The target is the bacterial addiction module toxin RelE.

Target sequence: MTWSVTLAWKVELTDTAKKQLAKLDKTQAQRITKYLRRVMMLEDPRDAGKALTGNFRTYWRYRVGDYRVICELRDDELVIVAVMIGHRSEVYE

Starting Fv, with heavy (HC) and light (LC) chains each numbered sequentially: VH: EVQLVQSGAEVKKPGSSVKVSCKASGYTSDDYAMHWVRQAPGQGLEWIGEIRLDIFFKNYNQKFKDRATLTVDKSTSTAYMELSSLRSEDTAVYYCARQDLTEDPKEQKIIWGQGTLVTVSS VL: DIQMTQSPSSVSASVGDRVTITCKASQGINNYLAWYQQKPGKSPKLLIYAANNLQSGVPSRFSDSGSGTDFTLTISSLQPEDFATYFCQQYDIDSNTFGGGTKVEIK

Predicted starting complex, target first:
């Protein structure tokens, strides 16, 4: 094992994100949670996804198929907080 | 370089709906927000809402939440704002404004459409 | 939500005058403030973004000072083409809150 210290990130969900996940069919919810488990295993959760700008400039976005998972990355606590989930059908006709 | 062209002026009766279009040209990225803003005669700018294509999120001014619907047709690069239950106080110029979200978050990269006059009268 | 209070609502001035316009935010906006110029029948034109950054092609007589909640647009020497209405906008949190506008009129 290399000396490379791997800090363990955790994933938490806001009440909003929990409600959104509960409304999805099981397969899509599992796809999102599986993705977030992979992100928490990265040395830096910013190695995936993308920083947001504008009124979400303090948030990070991950792309999971037709979903966008909006997260707050708390470096002090090593916590990824999923705050909301967007789906393309909410904006496109 | 992106340009926004809005649909033409409309005259509507109270109680009806209007759907204003905003077509983008020269566009290649999904990392943008489309804002809708109105300006009644002699008045200031009033924000109606936004649609963010990078996160699939809509946000409305609470005043308009029950009456406004924002959408995008990706195949035609056209954004729409629909306002229902029109009243005379809805008479205004309606603007679309495209905010680029791809680079420096401090930079306000925004392009405005030419405006669409909507007149609501008997 | 964030309230933007802009003053004065109008100002009468002569060519060459120094004009100042203020915007107050109801809370800190981390310098995410823009200033726009609007002429009758036209869409707004961005002058200044991120509080102190002049948009390309905008004359240097336009400047902003301030931070936190208090911002001031200054036109150091008013020109004939500057008679217009000016708006501030915060774009930090709860995007797209505008000030009420300031009409700059010829005296």

Every structure and binding outcome here comes from computational prediction rather than measurement.

Incorporating HC Leu101Met is predicted to reduce affinity relative to the starting design, which remains the running best. This CDR-H3 leucine hydrogen bonds through its backbone to target Thr53. Methionine could in principle do the same, but the variant has no reliable modelled placement, so contacts don't explain the drop.

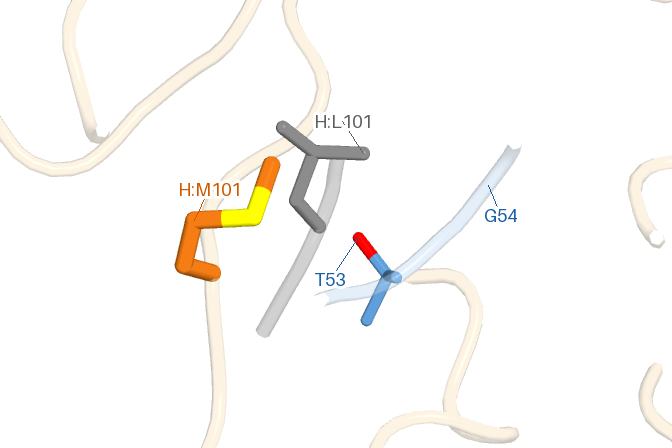
HC Leu101Met beside target Thr53 and Gly54, with the old side chain gray, the new one orange and target residues blue. Throughout, dashed lines are the polar contacts of just the one model drawn; the description keeps to bonds found in a majority of the models.

Should the binder carry HC Arg52Met, its predicted affinity falls. In CDR-H2, the arginine hydrogen bonds to target Asn55 and the Thr53 backbone, and rests against target Phe56. The new pose is uncertain, but methionine's inability to donate those bonds is a plausible cause.

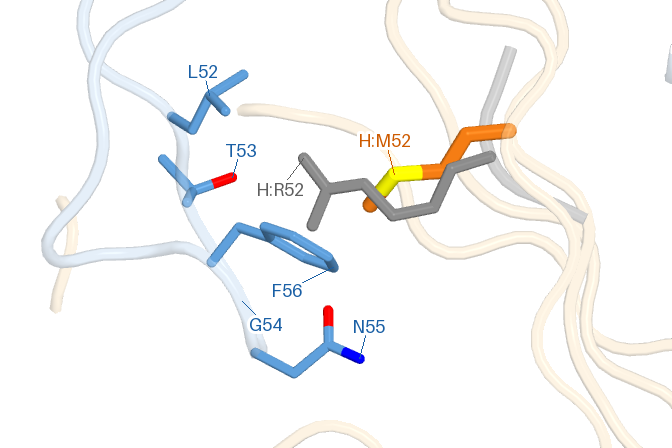
HC Arg52Met overlaid on the earlier pose, near target Thr53, Asn55 and Phe56.

LC Asp94Phe, within CDR-L3, favors binding in the model and gives a new running best. The aspartate only grazes target Asn55, whereas phenylalanine packs against target Phe56 and Tyr59, and LC Ile93 now reaches that tyrosine too. This aromatic patch probably suits a ring better than a carboxylate, which is costly to remove from water.

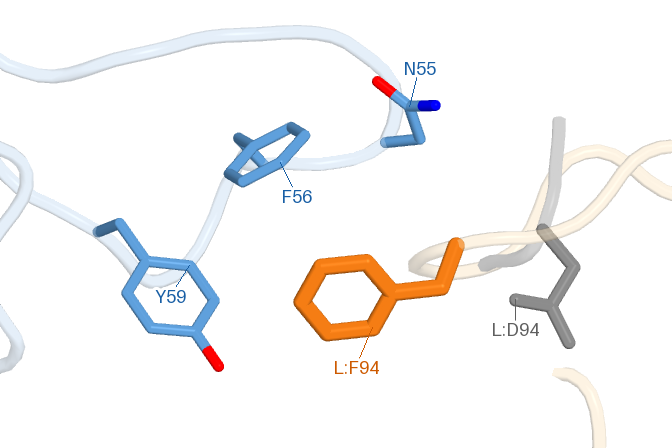
LC Asp94Phe with target Asn55, Phe56 and Tyr59.

Incorporating HC Arg52Tyr/Phe57Gln is expected to reduce affinity sharply. The pair removes both the hydrogen-bonding arginine and a CDR-H2 ring that lies against target Phe56 and Met84. No trustworthy pose emerges, and the loss can't be assigned to either mutation alone.

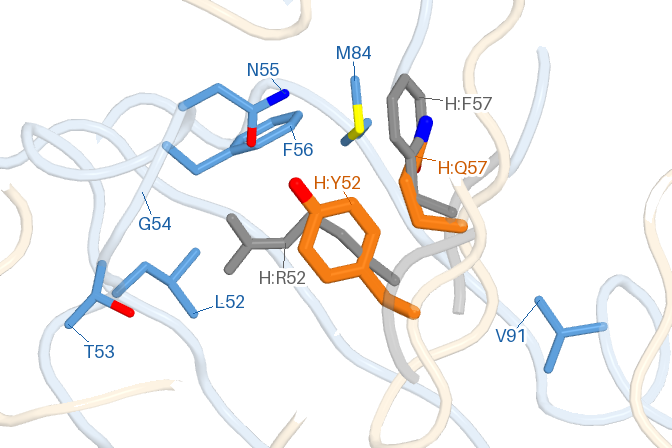
HC Arg52Tyr/Phe57Gln overlaid on the earlier pose, near target Thr53, Asn55, Phe56 and Met84.

Should the binder carry HC Asp31Tyr, its computed affinity holds roughly steady. The CDR-H1 aspartate forms a salt bridge with target Lys50, while tyrosine just brushes target Lys50 and Arg61. The bridge seems to contribute little, though the running best keeps it.

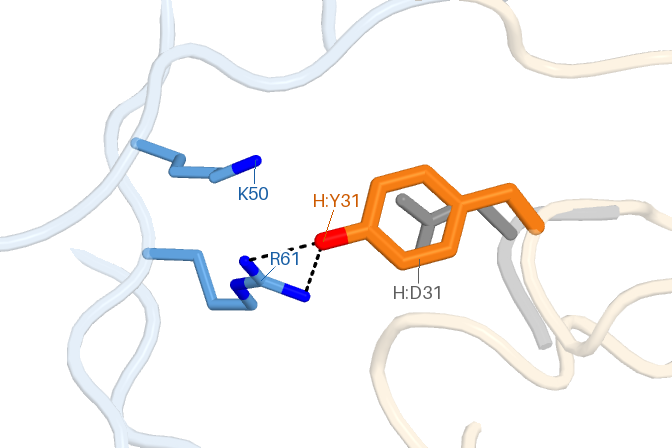
HC Asp31Tyr with target Lys50 and Arg61.

HC Leu101Met, now in the presence of LC Phe94, is predicted to favor binding and is carried forward. In place of leucine's backbone bond to target Thr53, the flexible methionine packs against target Lys50, Leu52 and Arg61. HC Asp31 gains a salt bridge to that arginine, while HC Arg52 and Lys58 lose their hydrogen bonds to the target. The same mutation fares worse in the starting design, so its benefit appears to depend on the light chain change.

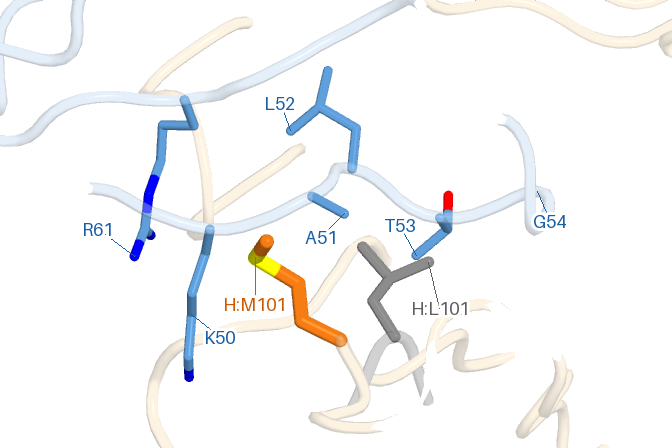
HC Leu101Met with target Lys50, Leu52, Thr53 and Arg61.

Incorporating HC Arg52Ile greatly reduces predicted affinity. In the running best, the arginine only skims target Leu52, Thr53 and Val91, so its contacts don't account for so large a loss. A short, branched residue might disturb the loop, but there is no dependable pose to check.

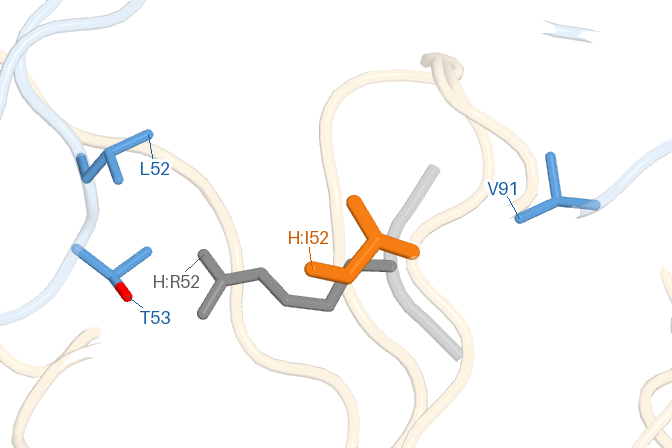
HC Arg52Ile overlaid on the earlier pose, near target Leu52, Thr53 and Val91.

Should the binder carry HC Phe56Tyr, its affinity is expected to stay about level. Either ring at this CDR-H2 position nestles among target Asp66, Arg68, Gly86, His87, Arg88, Val91 and Tyr92. Tyrosine adds a hydrogen bond to target Arg68, which may only repay the cost of desolvating its hydroxyl. Phenylalanine stays.

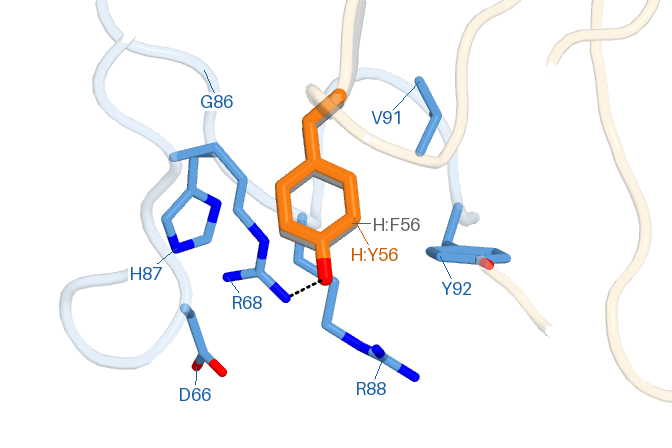
HC Phe56Tyr with target Asp66, Arg68, His87, Arg88 and Tyr92.

HC Glu107His, within CDR-H3, has an essentially neutral influence on modelled binding and isn't kept. Neither residue makes a lasting contact with the target. Elsewhere, HC Lys58 and Val72 gain hydrogen bonds to the target backbone while HC Met101 loses some packing, changes that may offset each other.

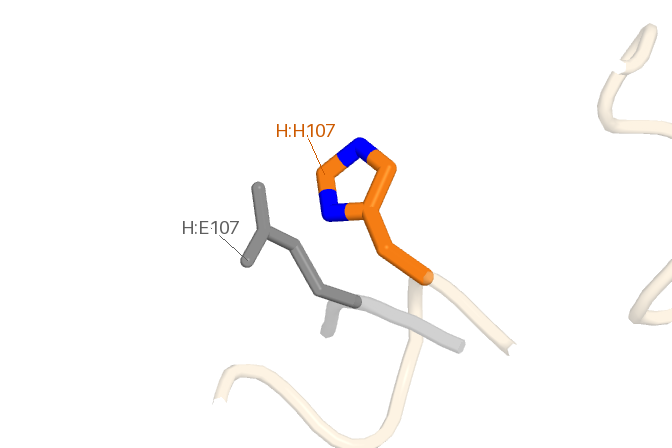
HC Glu107His, with no target residue near enough to draw.

Incorporating HC Ile55Thr is predicted to cut affinity severely. This CDR-H2 isoleucine sits against target Leu52, Arg61 and Ile70. Threonine keeps the branching but is smaller and polar, which probably suits that largely greasy surface poorly. The variant can't be placed with confidence.

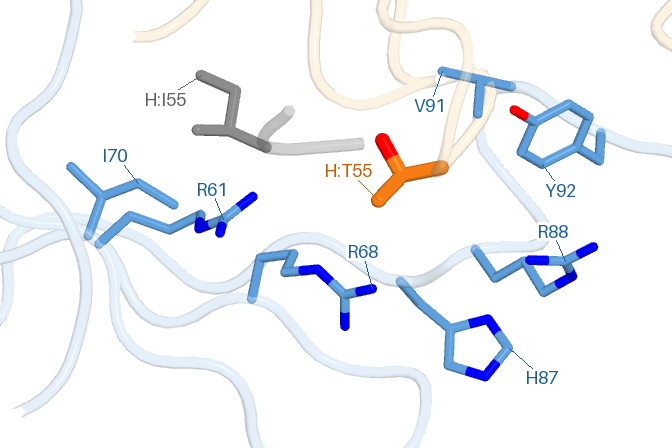
HC Ile55Thr overlaid on the earlier pose, near target Arg61, Arg68 and Ile70.

Should the binder carry HC Phe56Asn, its computed affinity falls steeply, and its pose is unclear. A small amide likely can't replace the ring's broad contact with target Arg68, Gly86 through Arg88, Val91 and Tyr92.

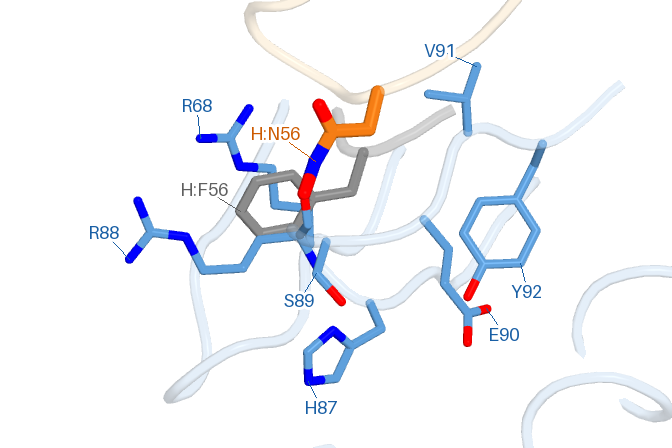
HC Phe56Asn with target Arg68, His87, Arg88, Val91 and Tyr92.

HC Phe56Glu/Met101Lys, within the binding region, strongly disfavors predicted binding and yields no convincing pose. Glutamate removes the same ring, and lysine puts a positive charge where methionine meets target Lys50 and Arg61. Lost packing and repulsion are both plausible, but this variant doesn't separate them.

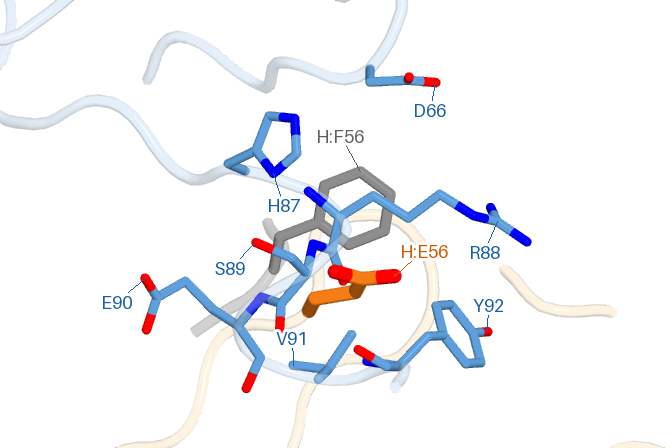
HC Phe56Glu overlaid on the earlier pose, near target Asp66, His87, Arg88 and Tyr92.

Incorporating HC Leu53Phe is expected to reduce affinity. Both side chains reach from CDR-H2 to target Val91 and Tyr92, but HC Met101 now trades its contacts with target Lys50 and Leu52 for Thr53. The bulkier ring may shift how the binder sits without finding new partners itself.

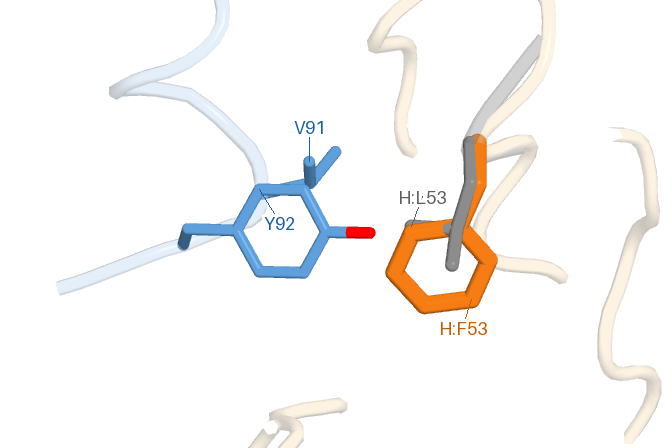
HC Leu53Phe with target Val91 and Tyr92.

Should the binder carry HC Phe56Leu, its modelled affinity drops a long way. Leucine still meets target Arg68 and Gly86 through Arg88, but no longer packs against Asp66, Val91 or Tyr92. Taken with the tyrosine and asparagine variants, this suggests that the site needs a large, flat ring and that hydrophobicity alone is insufficient.

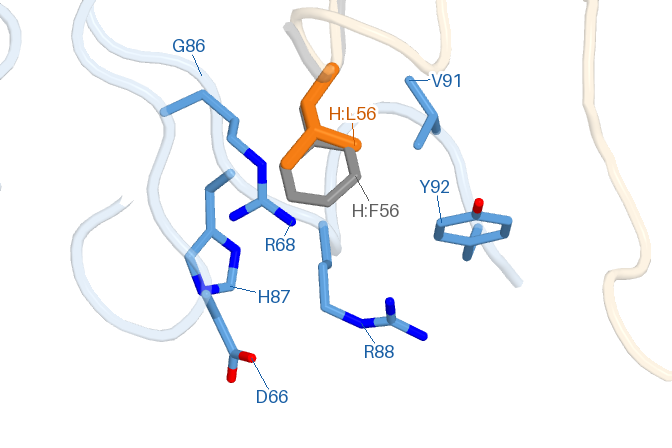
HC Phe56Leu with target Asp66, Arg68, His87, Val91 and Tyr92.

HC Asp54Ile/Lys106Leu, spanning CDR-H2 and CDR-H3, is predicted to disfavor binding heavily. The aspartate's backbone hydrogen bonds to target Arg61, while the lysine has no persistent target contact. Isoleucine might distort that backbone, but with paired mutations and no reliable pose, the cause stays open.

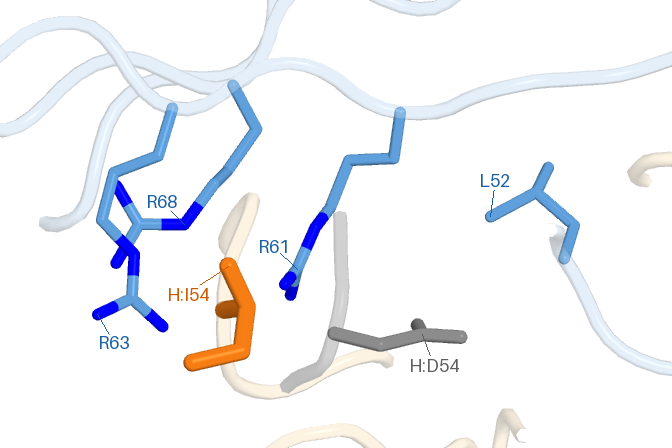
HC Asp54Ile overlaid on the earlier pose, near target Leu52, Arg61, Arg63 and Arg68.

Incorporating HC Leu53Val/LC Asp92Ser boosts predicted affinity, and both mutations join the running best. The smaller valine retains contact with target Val91 and Tyr92. In CDR-L3, serine lightly touches target Phe56, where aspartate has no steady partner. HC Asp30 gains a hydrogen bond to target Tyr92, and HC Arg52 and Asp54 gain bonds to the target Thr53 backbone, although HC Lys58 and Met101 lose some packing. The loops may settle more comfortably, but neither mutation can be credited alone.

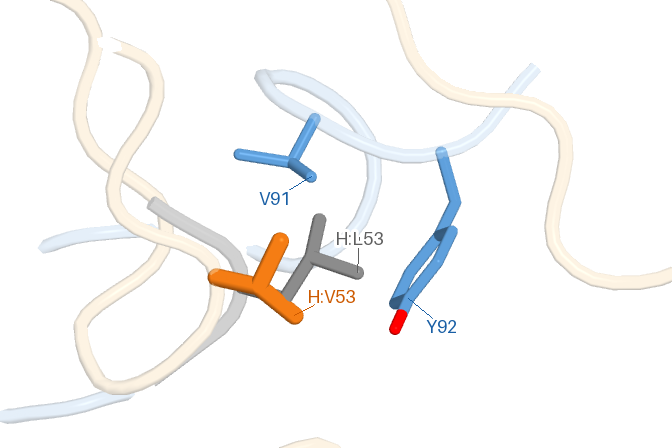
HC Leu53Val with target Val91 and Tyr92.

The best design overall carries HC Leu53Val/Leu101Met and LC Asp92Ser/Asp94Phe. It is predicted to bind far better than the start, with moderate confidence in the modelled interface.

Its sequence is: VH: EVQLVQSGAEVKKPGSSVKVSCKASGYTSDDYAMHWVRQAPGQGLEWIGEIRVDIFFKNYNQKFKDRATLTVDKSTSTAYMELSSLRSEDTAVYYCARQDMTEDPKEQKIIWGQGTLVTVSS VL: DIQMTQSPSSVSASVGDRVTITCKASQGINNYLAWYQQKPGKSPKLLIYAANNLQSGVPSRFSDSGSGTDFTLTISSLQPEDFATYFCQQYSIFSNTFGGGTKVEIK

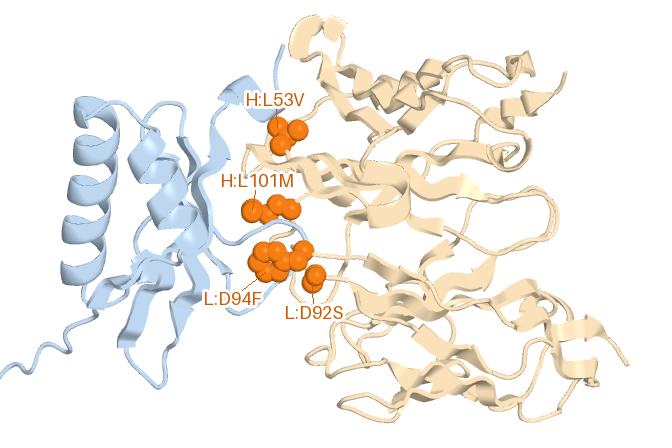
The whole final complex, with the target pale blue, the binder pale orange and side chains that differ from the start as orange spheres.

For RelE, the predictions favor an interface built around CDR-H2. HC position 56 wants phenylalanine or tyrosine, reaching from target Arg68 to Val91 and Tyr92. HC position 55 wants a nonpolar side chain such as isoleucine against target Leu52 and Ile70. Arginine outperforms every replacement tried at HC 52, and a modest aliphatic residue suits HC 53. HC Asp54 and Phe57 are sensible to keep, though the evidence comes only from paired mutations.

On the light chain, the models favor phenylalanine over aspartate at position 94. In the final complex it lies against target Val83 and Met84, while LC Ile93 covers target Leu52, Phe56 and Tyr59. Methionine at HC 101 helps only with LC Phe94 present, and it isn't among the final model's clear contacts, so treat it as dependent on context. HC 31 and 107 tolerate the changes tried.

The predictions argue against shrinking the ring at HC 56, making HC 55 polar or adding bulk at HC 53, and against assuming that an extra hydrogen bond means tighter binding.